# Fitting a nanobody to a JAB domain-containing protein

A protein surface that mixes hydrocarbon with charge poses a double problem: a binder must cover the nonpolar groups while leaving the charged ones either a partner or access to water. The site on this archaeal JAB domain-containing protein is such a surface, a largely helical face where leucine and valine lie among glutamates and arginines.

Target sequence: MLMVRRVRISREAAGLLLAVSRELYPREMIATLHGSYRKGVVTIKEIYIIPDSVYGEGFASFNPYTMPLDMSFMGVAHSHPSGVGLPSHEDLTHMMGRVMVILTAPYRDERDIHVFDAKGSRLEVEVID

Starting nanobody: QVQLQESGGGLVQAGGSLRLSCAASGNISSIISTGWYRQAPGKERELVAGIFGADNITYADSVKGRFTISRDNAKNTVYLQMNSLKPEDTAVYYCAVHSLNGGRIVSVYKYWGQGTQVTVSS

Folding the sequences together gives this model.
Amino acid sequence: MLMVRRVRISREAAGLLLAVSRELYPREMIATLHGSYRKGVVTIKEIYIIPDSVYGEGFASFNPYTMPLDMSFMGVAHSHPSGVGLPSHEDLTHMMGRVMVILTAPYRDERDIHVFDAKGSRLEVEVID
Amino acid sequence: QVQLQESGGGLVQAGGSLRLSCAASGNISSIISTGWYRQAPGKERELVAGIFGADNITYADSVKGRFTISRDNAKNTVYLQMNSLKPEDTAVYYCAVHSLNGGRIVSVYKYWGQGTQVTVSS
């Protein structure tokens, strides 16, 4: 099991996660994260917003392993409409992929993007071109 | 649906300035982001500057301090002011938006303009 030491996210991916989270508030935003993993670094270049009609019972009903996902899948992002920037017990129980991303109000910039490994430990995030 | 029309490209000497415009029409109330992208020959299209949501403005490192993105909501137009232009800024510049359909079924679409050529001579 390869560990994740840090996360890099493209400006477009970061901006879009924040913008959609803000627009959907108070509805939860859920997105799959795509990119690559190399030498402990996860790089996220693309995101795909999950329509709530697919997983009408929220984050816990979403299982990427039942979908035709590929090696680019890195994890899942979701917004916390309650504003808590830490994963819940339920989030960790349903953790999928290499990283979990949590977005919190006021959704201004990378300060409102919180990234965690599978154990719930915070990871550093860098915005890249 | 959203339609985008870029304008303002052209030929300019190094050190000069250009201002690009991106006029949006159609379902403009659904737009949640507007960005300027560029693609030089043999390279991938890259985000140059973007406005995400109401006020999250970001720039690629290669253009910080030289380019300024701005928005005129009354005209549904986004601008890219390009100052201190360099030959490496030569590219086709594209405007793109993300549109959010936030009804009962949430969906996000991306729409592109046709592009405008910017050529910076040395």

All structures and binding changes described here are computed, and none has been checked by measurement. Mutations always refer to the binder, and each variant is built from and compared with the working design, the best so far.

## CDR3 near target Leu24

The first mutation, p.Val106Pro, replaces a CDR3 valine that rests on target Leu24. In the model, it appears to enhance binding. Proline keeps that contact and adds target Ile49, while binder Thr58 gains a hydrogen bond to target Arg11. The ring restricts the backbone and may hold the loop in a shape that suits this nonpolar patch. Pro106 joins the working design.

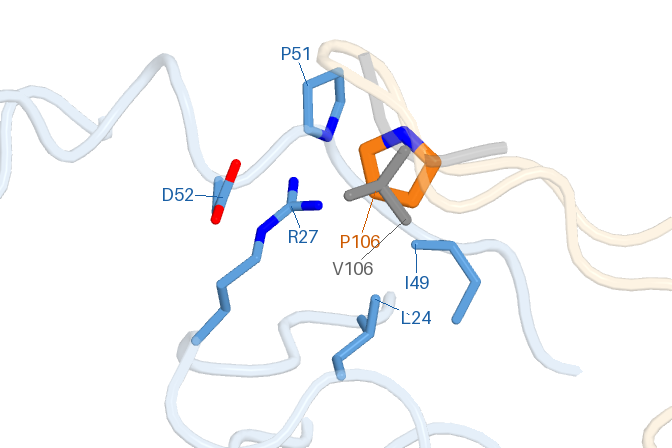
The p.Val106Pro site, with the old side chain in gray, the new one in orange, and target residues including Leu24 and Ile49 in blue. Here and below, any dashes link polar atoms that lie close in one sampled model; a bond that most other predictions lack is treated as absent in the text.

## CDR2 and CDR1 along the helix

Binder Phe52, in CDR2, lies against target Gly15 and Leu16. Think of p.Phe52Tyr as a predicted downgrade to binding. Tyrosine touches the same residues, and binder Thr58 adds packing against target Arg11, so the contacts do not explain the loss. Possibly the hydroxyl sheds water without finding a partner.

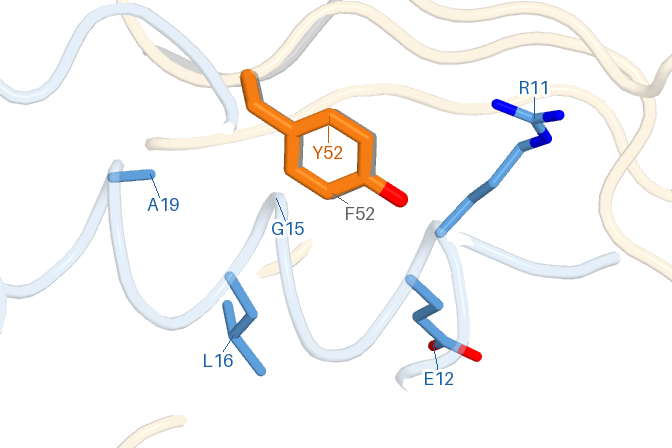
The p.Phe52Tyr mutation beside target Gly15 and Leu16.

The mutation p.Phe52Met puts a flexible chain in place of the same ring over target Gly15 and Leu16. With it, predicted binding is far weaker than for the working design. No reliable bound arrangement emerges. Glycine leaves a flat opening on a helix, which a plain aromatic ring probably covers better than methionine can. Phe52 stays.

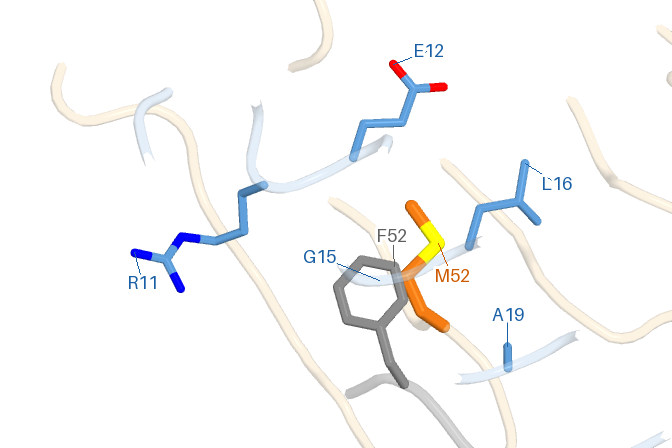
The p.Phe52Met mutation facing target Gly15, Leu16 and Ala19.

In CDR1, p.Ile32Leu moves the branch point of a side chain that touches target Val20 and Glu23. The prediction, in short: likely worse binding. Leucine keeps both contacts and adds target Ala19, so a wider reach does not ensure a better fit. Isoleucine's particular shape may sit more comfortably here, and it is retained.

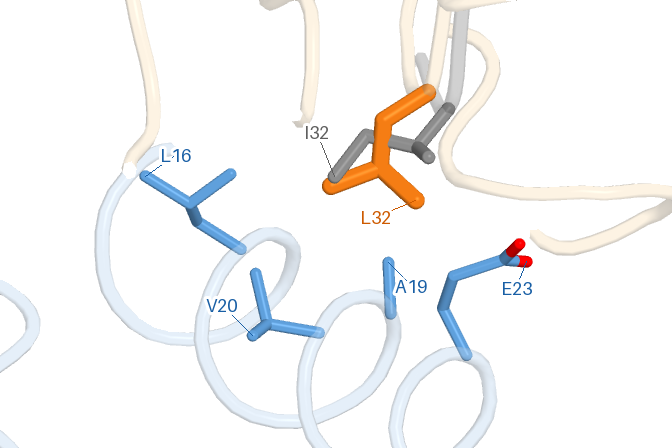
The p.Ile32Leu mutation with target Ala19, Val20 and Glu23.

The next variant combines p.Ile32Val, p.Asn56Asp and p.Gly102Ser. Binder Ile32 meets target Val20 and Glu23, CDR2's Asn56 hydrogen-bonds to the backbone of target Arg108, and the backbone of CDR3's Gly102 bonds to target Arg27. Modeled together, the mutations appear to impair binding. The shorter valine reaches only target Glu23, and both hydrogen bonds give way to glancing contacts. Any of these losses could be responsible, and none of the mutations is kept.

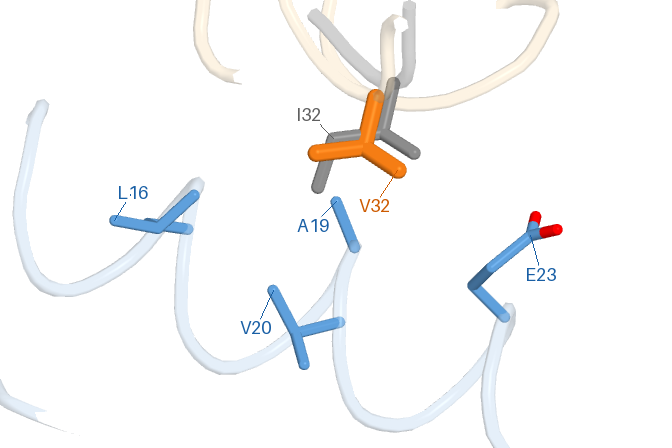
The p.Ile32Val mutation near target Val20 and Glu23.

## Around target Arg11, Glu12 and Arg27

Three separate sites change with p.Tyr59Asp, p.Pro106Phe and p.Lys110Phe. The CDR2 tyrosine's backbone hydrogen-bonds to target Arg11, the proline contacts target Leu24 and Ile49, and the CDR3 lysine forms a salt bridge with target Glu12. This set amounts to a large predicted downgrade and is dropped. The complex cannot be placed with confidence, though removing a charge partner and a loop restraint are both plausible costs.

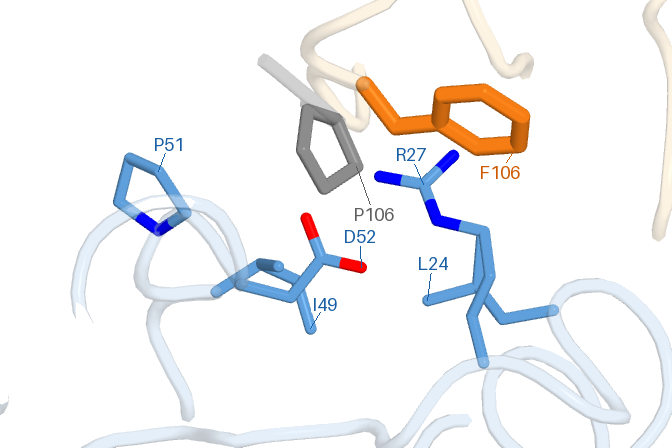
The p.Pro106Phe mutation, laid onto the earlier design's pose, with target Leu24 and Ile49.

In the working design, CDR3's His98 lies against target Glu12 and Leu16 and hydrogen-bonds to the glutamate. With p.His98Phe in place, computed binding is far weaker. Phenylalanine preserves the packing, and binder Phe52 now touches target Glu12 too, but the hydrogen bond disappears. Covering a carboxylate with a ring that offers no polar partner is probably costly, and His98 remains.

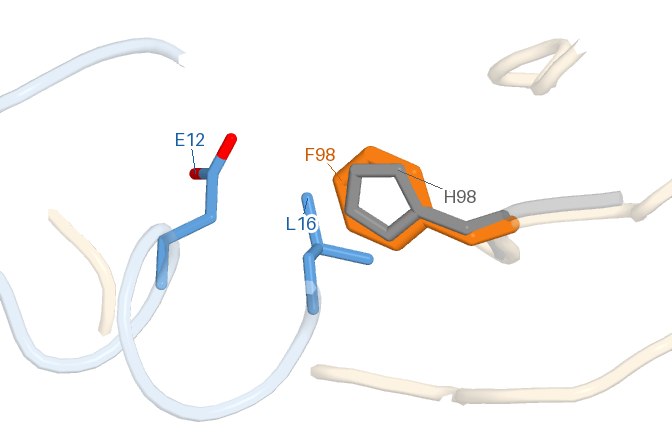
The p.His98Phe mutation against target Glu12 and Leu16.

Another variant carries p.Phe52Gly, p.Tyr59Glu and, in CDR3, p.Gly103Asp. The original residues supply, respectively, the ring over target Gly15 and Leu16 and backbone hydrogen bonds to target Arg11 and Arg27. In brief, much worse binding is expected, and the variant is set aside. Without a dependable pose, losing the ring cannot be separated from adding the acids.

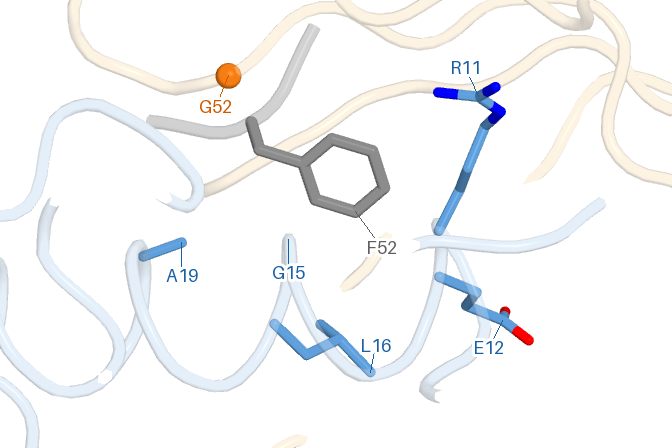
The p.Phe52Gly mutation, superimposed on the earlier design's pose, near target Gly15 and Leu16.

The combination of p.Phe52Lys, p.Arg104Leu and p.Pro106Thr replaces that same ring, a CDR3 arginine that grazes target Arg27, and the proline on target Leu24 and Ile49. As modeled, it appears to impair binding severely and is discarded. Its bound geometry is uncertain. A charge on the helix's nonpolar face may be unfavorable, although the CDR3 changes could also contribute.

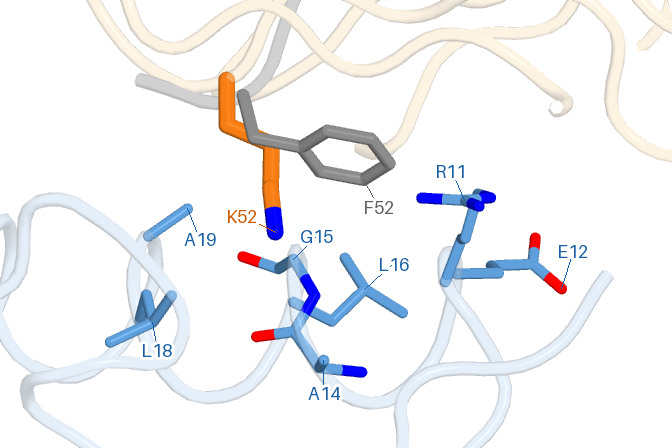
The p.Phe52Lys mutation, placed in the earlier design's pose, with target Gly15, Leu16 and Ala19.

Next come p.Tyr59Trp, p.His98Val and p.Gly103Tyr. The histidine contacts target Glu12 and Leu16, while the tyrosine and glycine backbones bond to target Arg11 and Arg27. Think of this trio as a steep downgrade in predicted binding. No convincing complex results, and the working design stands. Valine, like phenylalanine, has no side-chain hydrogen bond to offer the glutamate, but the added bulk elsewhere may matter as much.

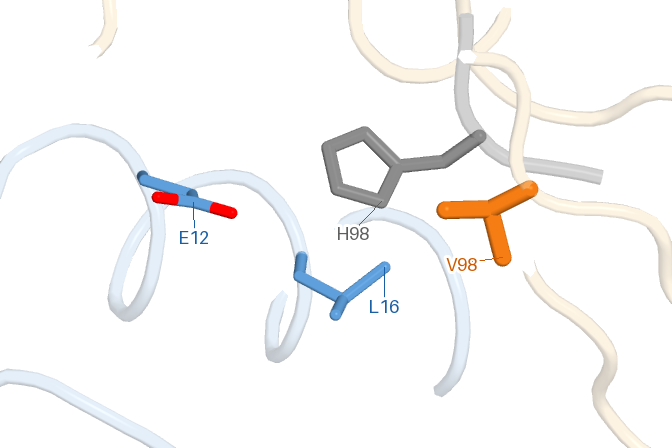
The p.His98Val mutation beside target Glu12 and Leu16.

## The surface around target Val20 and Glu23

This variant brings together p.Thr58Val in CDR2 with p.Gly102Arg and p.Val108Leu in CDR3. The threonine hydrogen-bonds to target Arg11, the glycine backbone bonds to target Arg27, and binder Val108 only brushes target Val20 and Ile49. With all three in place, predicted binding is stronger than for the working design.

Binder Val58 now packs against target Arg11, binder Arg102 lies along target Glu23 and forms a salt bridge with it, and binder Leu108 settles onto target Val20 and Ile49. Binder Phe52 also reaches target Glu12. The longer leucine plausibly fills a nonpolar gap while arginine supplies a complementary charge, but no mutation can be credited alone. All three are carried forward.

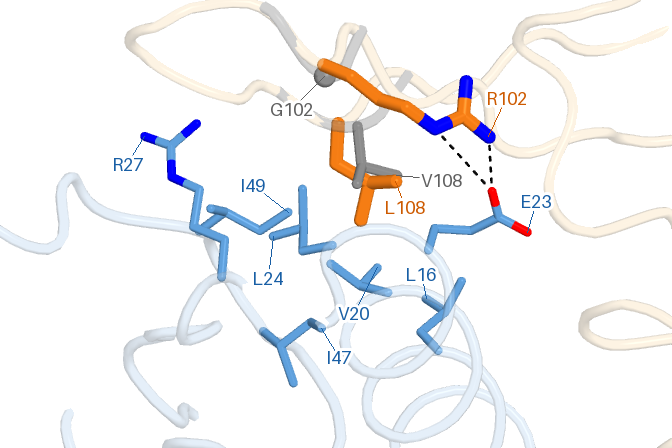
The p.Val108Leu and p.Gly102Arg mutations with target Val20, Glu23 and Ile49.

Each CDR changes under p.Ile32Thr, p.Ala54Val and p.Gly103Pro. The isoleucine now covers target Ala19, Val20 and Glu23, the alanine skims target Arg22, and the glycine backbone bonds to target Arg27. The short version of the prediction: likely much worse binding. Threonine only grazes target Ala19, and neither valine nor proline holds a lasting contact. Lost nonpolar packing or a distorted CDR3 backbone could explain this, and the set is rejected.

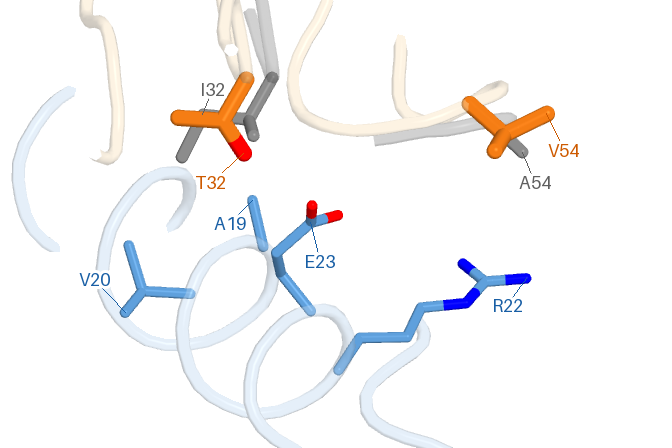
The p.Ile32Thr and p.Ala54Val mutations near target Ala19, Val20, Arg22 and Glu23.

## CDR2 between the helix and target Arg108

Consider p.Asn56Glu, p.Tyr59Thr and p.Leu108His. At this stage the asparagine lightly touches target Gly15, Leu18 and Arg108, the tyrosine backbone bonds to target Arg11, and the leucine rests on target Val20 and Ile49. The modeled combination appears to impair binding greatly and is not adopted.

Glutamate forms a salt bridge with target Arg108, threonine makes no steady contact, and histidine meets target Leu16, Ile47 and Ile49. Other contacts appear, including a bridge from binder Glu44 to target Lys45, but binder Leu47 and Phe52 leave target Glu12, and binder Ile32 leaves target Ala19. This suggests a shift of the whole nanobody that the new salt bridges do not repay.

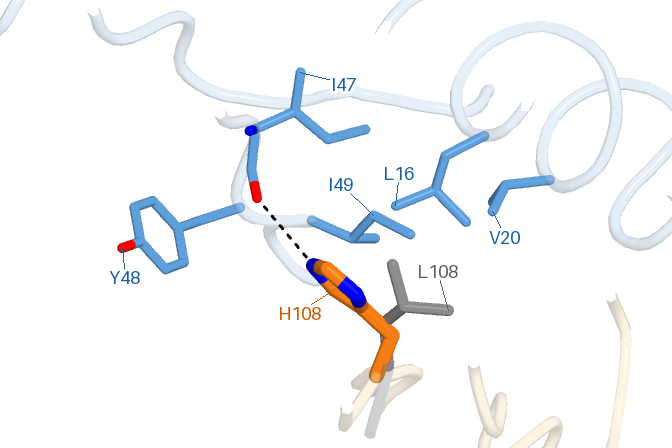
The p.Leu108His mutation among target Leu16, Val20, Ile47 and Ile49.

Within CDR2, p.Gly53Gln, p.Asn56Val and p.Tyr59Arg replace a glycine just touching target Ala19, the loosely engaged asparagine, and the tyrosine bonded to target Arg11. Regard this as a major predicted downgrade, leaving the working design unchanged. No trustworthy pose is available. Glutamine might crowd the helix, or the new arginine might repel target Arg11.

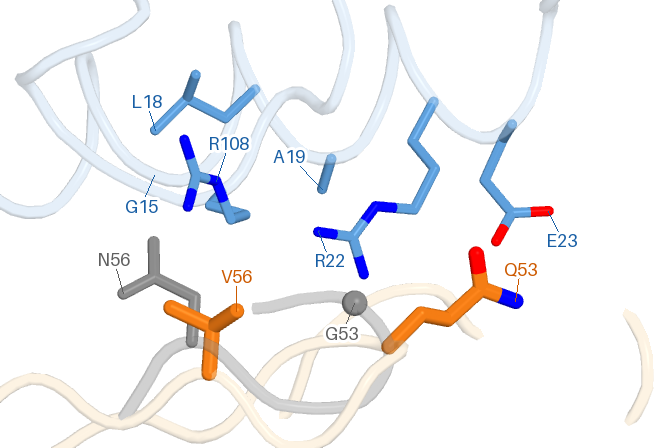
The p.Asn56Val and p.Gly53Gln mutations, laid onto the earlier design's pose, with target Leu18, Ala19 and Arg108.

The mutation p.Phe52Tyr returns in a background where phenylalanine contacts target Glu12, Gly15 and Leu16. With tyrosine in place, predicted binding is weaker than for the working design. The glutamate contact is lost while the others persist. Both backgrounds thus suggest that the hydroxyl is poorly accommodated, and Phe52 is kept.

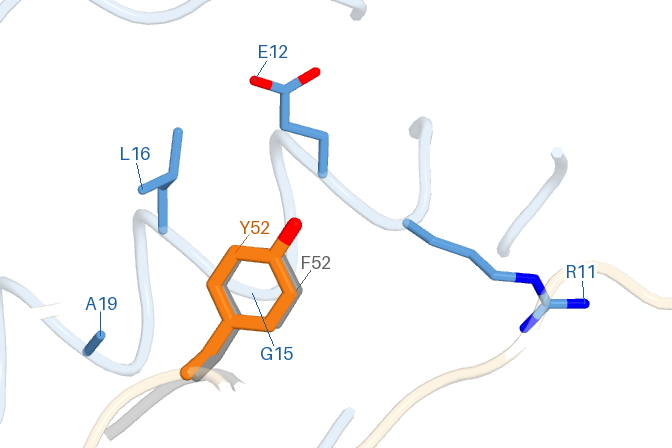
The p.Phe52Tyr mutation with target Glu12, Gly15 and Leu16.

## The whole interface

The best design overall carries p.Thr58Val, p.Gly102Arg, p.Val106Pro and p.Val108Leu. It is predicted to bind far better than the starting nanobody, with moderate confidence in the modeled interface.

Final sequence: QVQLQESGGGLVQAGGSLRLSCAASGNISSIISTGWYRQAPGKERELVAGIFGADNIVYADSVKGRFTISRDNAKNTVYLQMNSLKPEDTAVYYCAVHSLNRGRIPSLYKYWGQGTQVTVSS

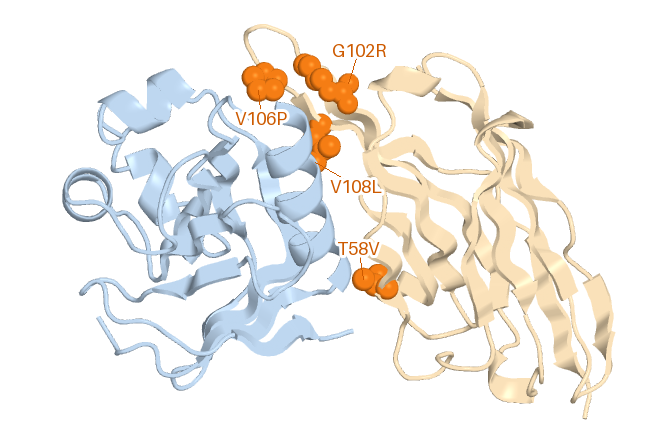
The final complex, with the target in pale blue, the binder in pale orange, and side chains that differ from the start as orange spheres.

The predictions favor closely fitted nonpolar side chains on the binder: Phe52 over target Gly15 and Leu16, Ile32 against target Ala19 and Val20, and Pro106 on target Leu24. Binder Leu108, Val58 and Arg102 are favored as a group, adding packing and a positive partner for target Glu23.

They also favor polar company for the target's other charges. Target Glu12 sits among binder Tyr37, His98 and Lys110, while binder Asp55 and Asp61, both untested, pair with target Arg22 and Arg11. Binder Tyr59 and Gly103 provide backbone hydrogen bonds, and their replacements fare poorly, though only ever in combinations.

The clearest changes to avoid, according to these predictions, are tyrosine or methionine at binder position 52, leucine at 32 and phenylalanine at 98. On this surface, similar size and hydrophobicity do not guarantee a similar fit.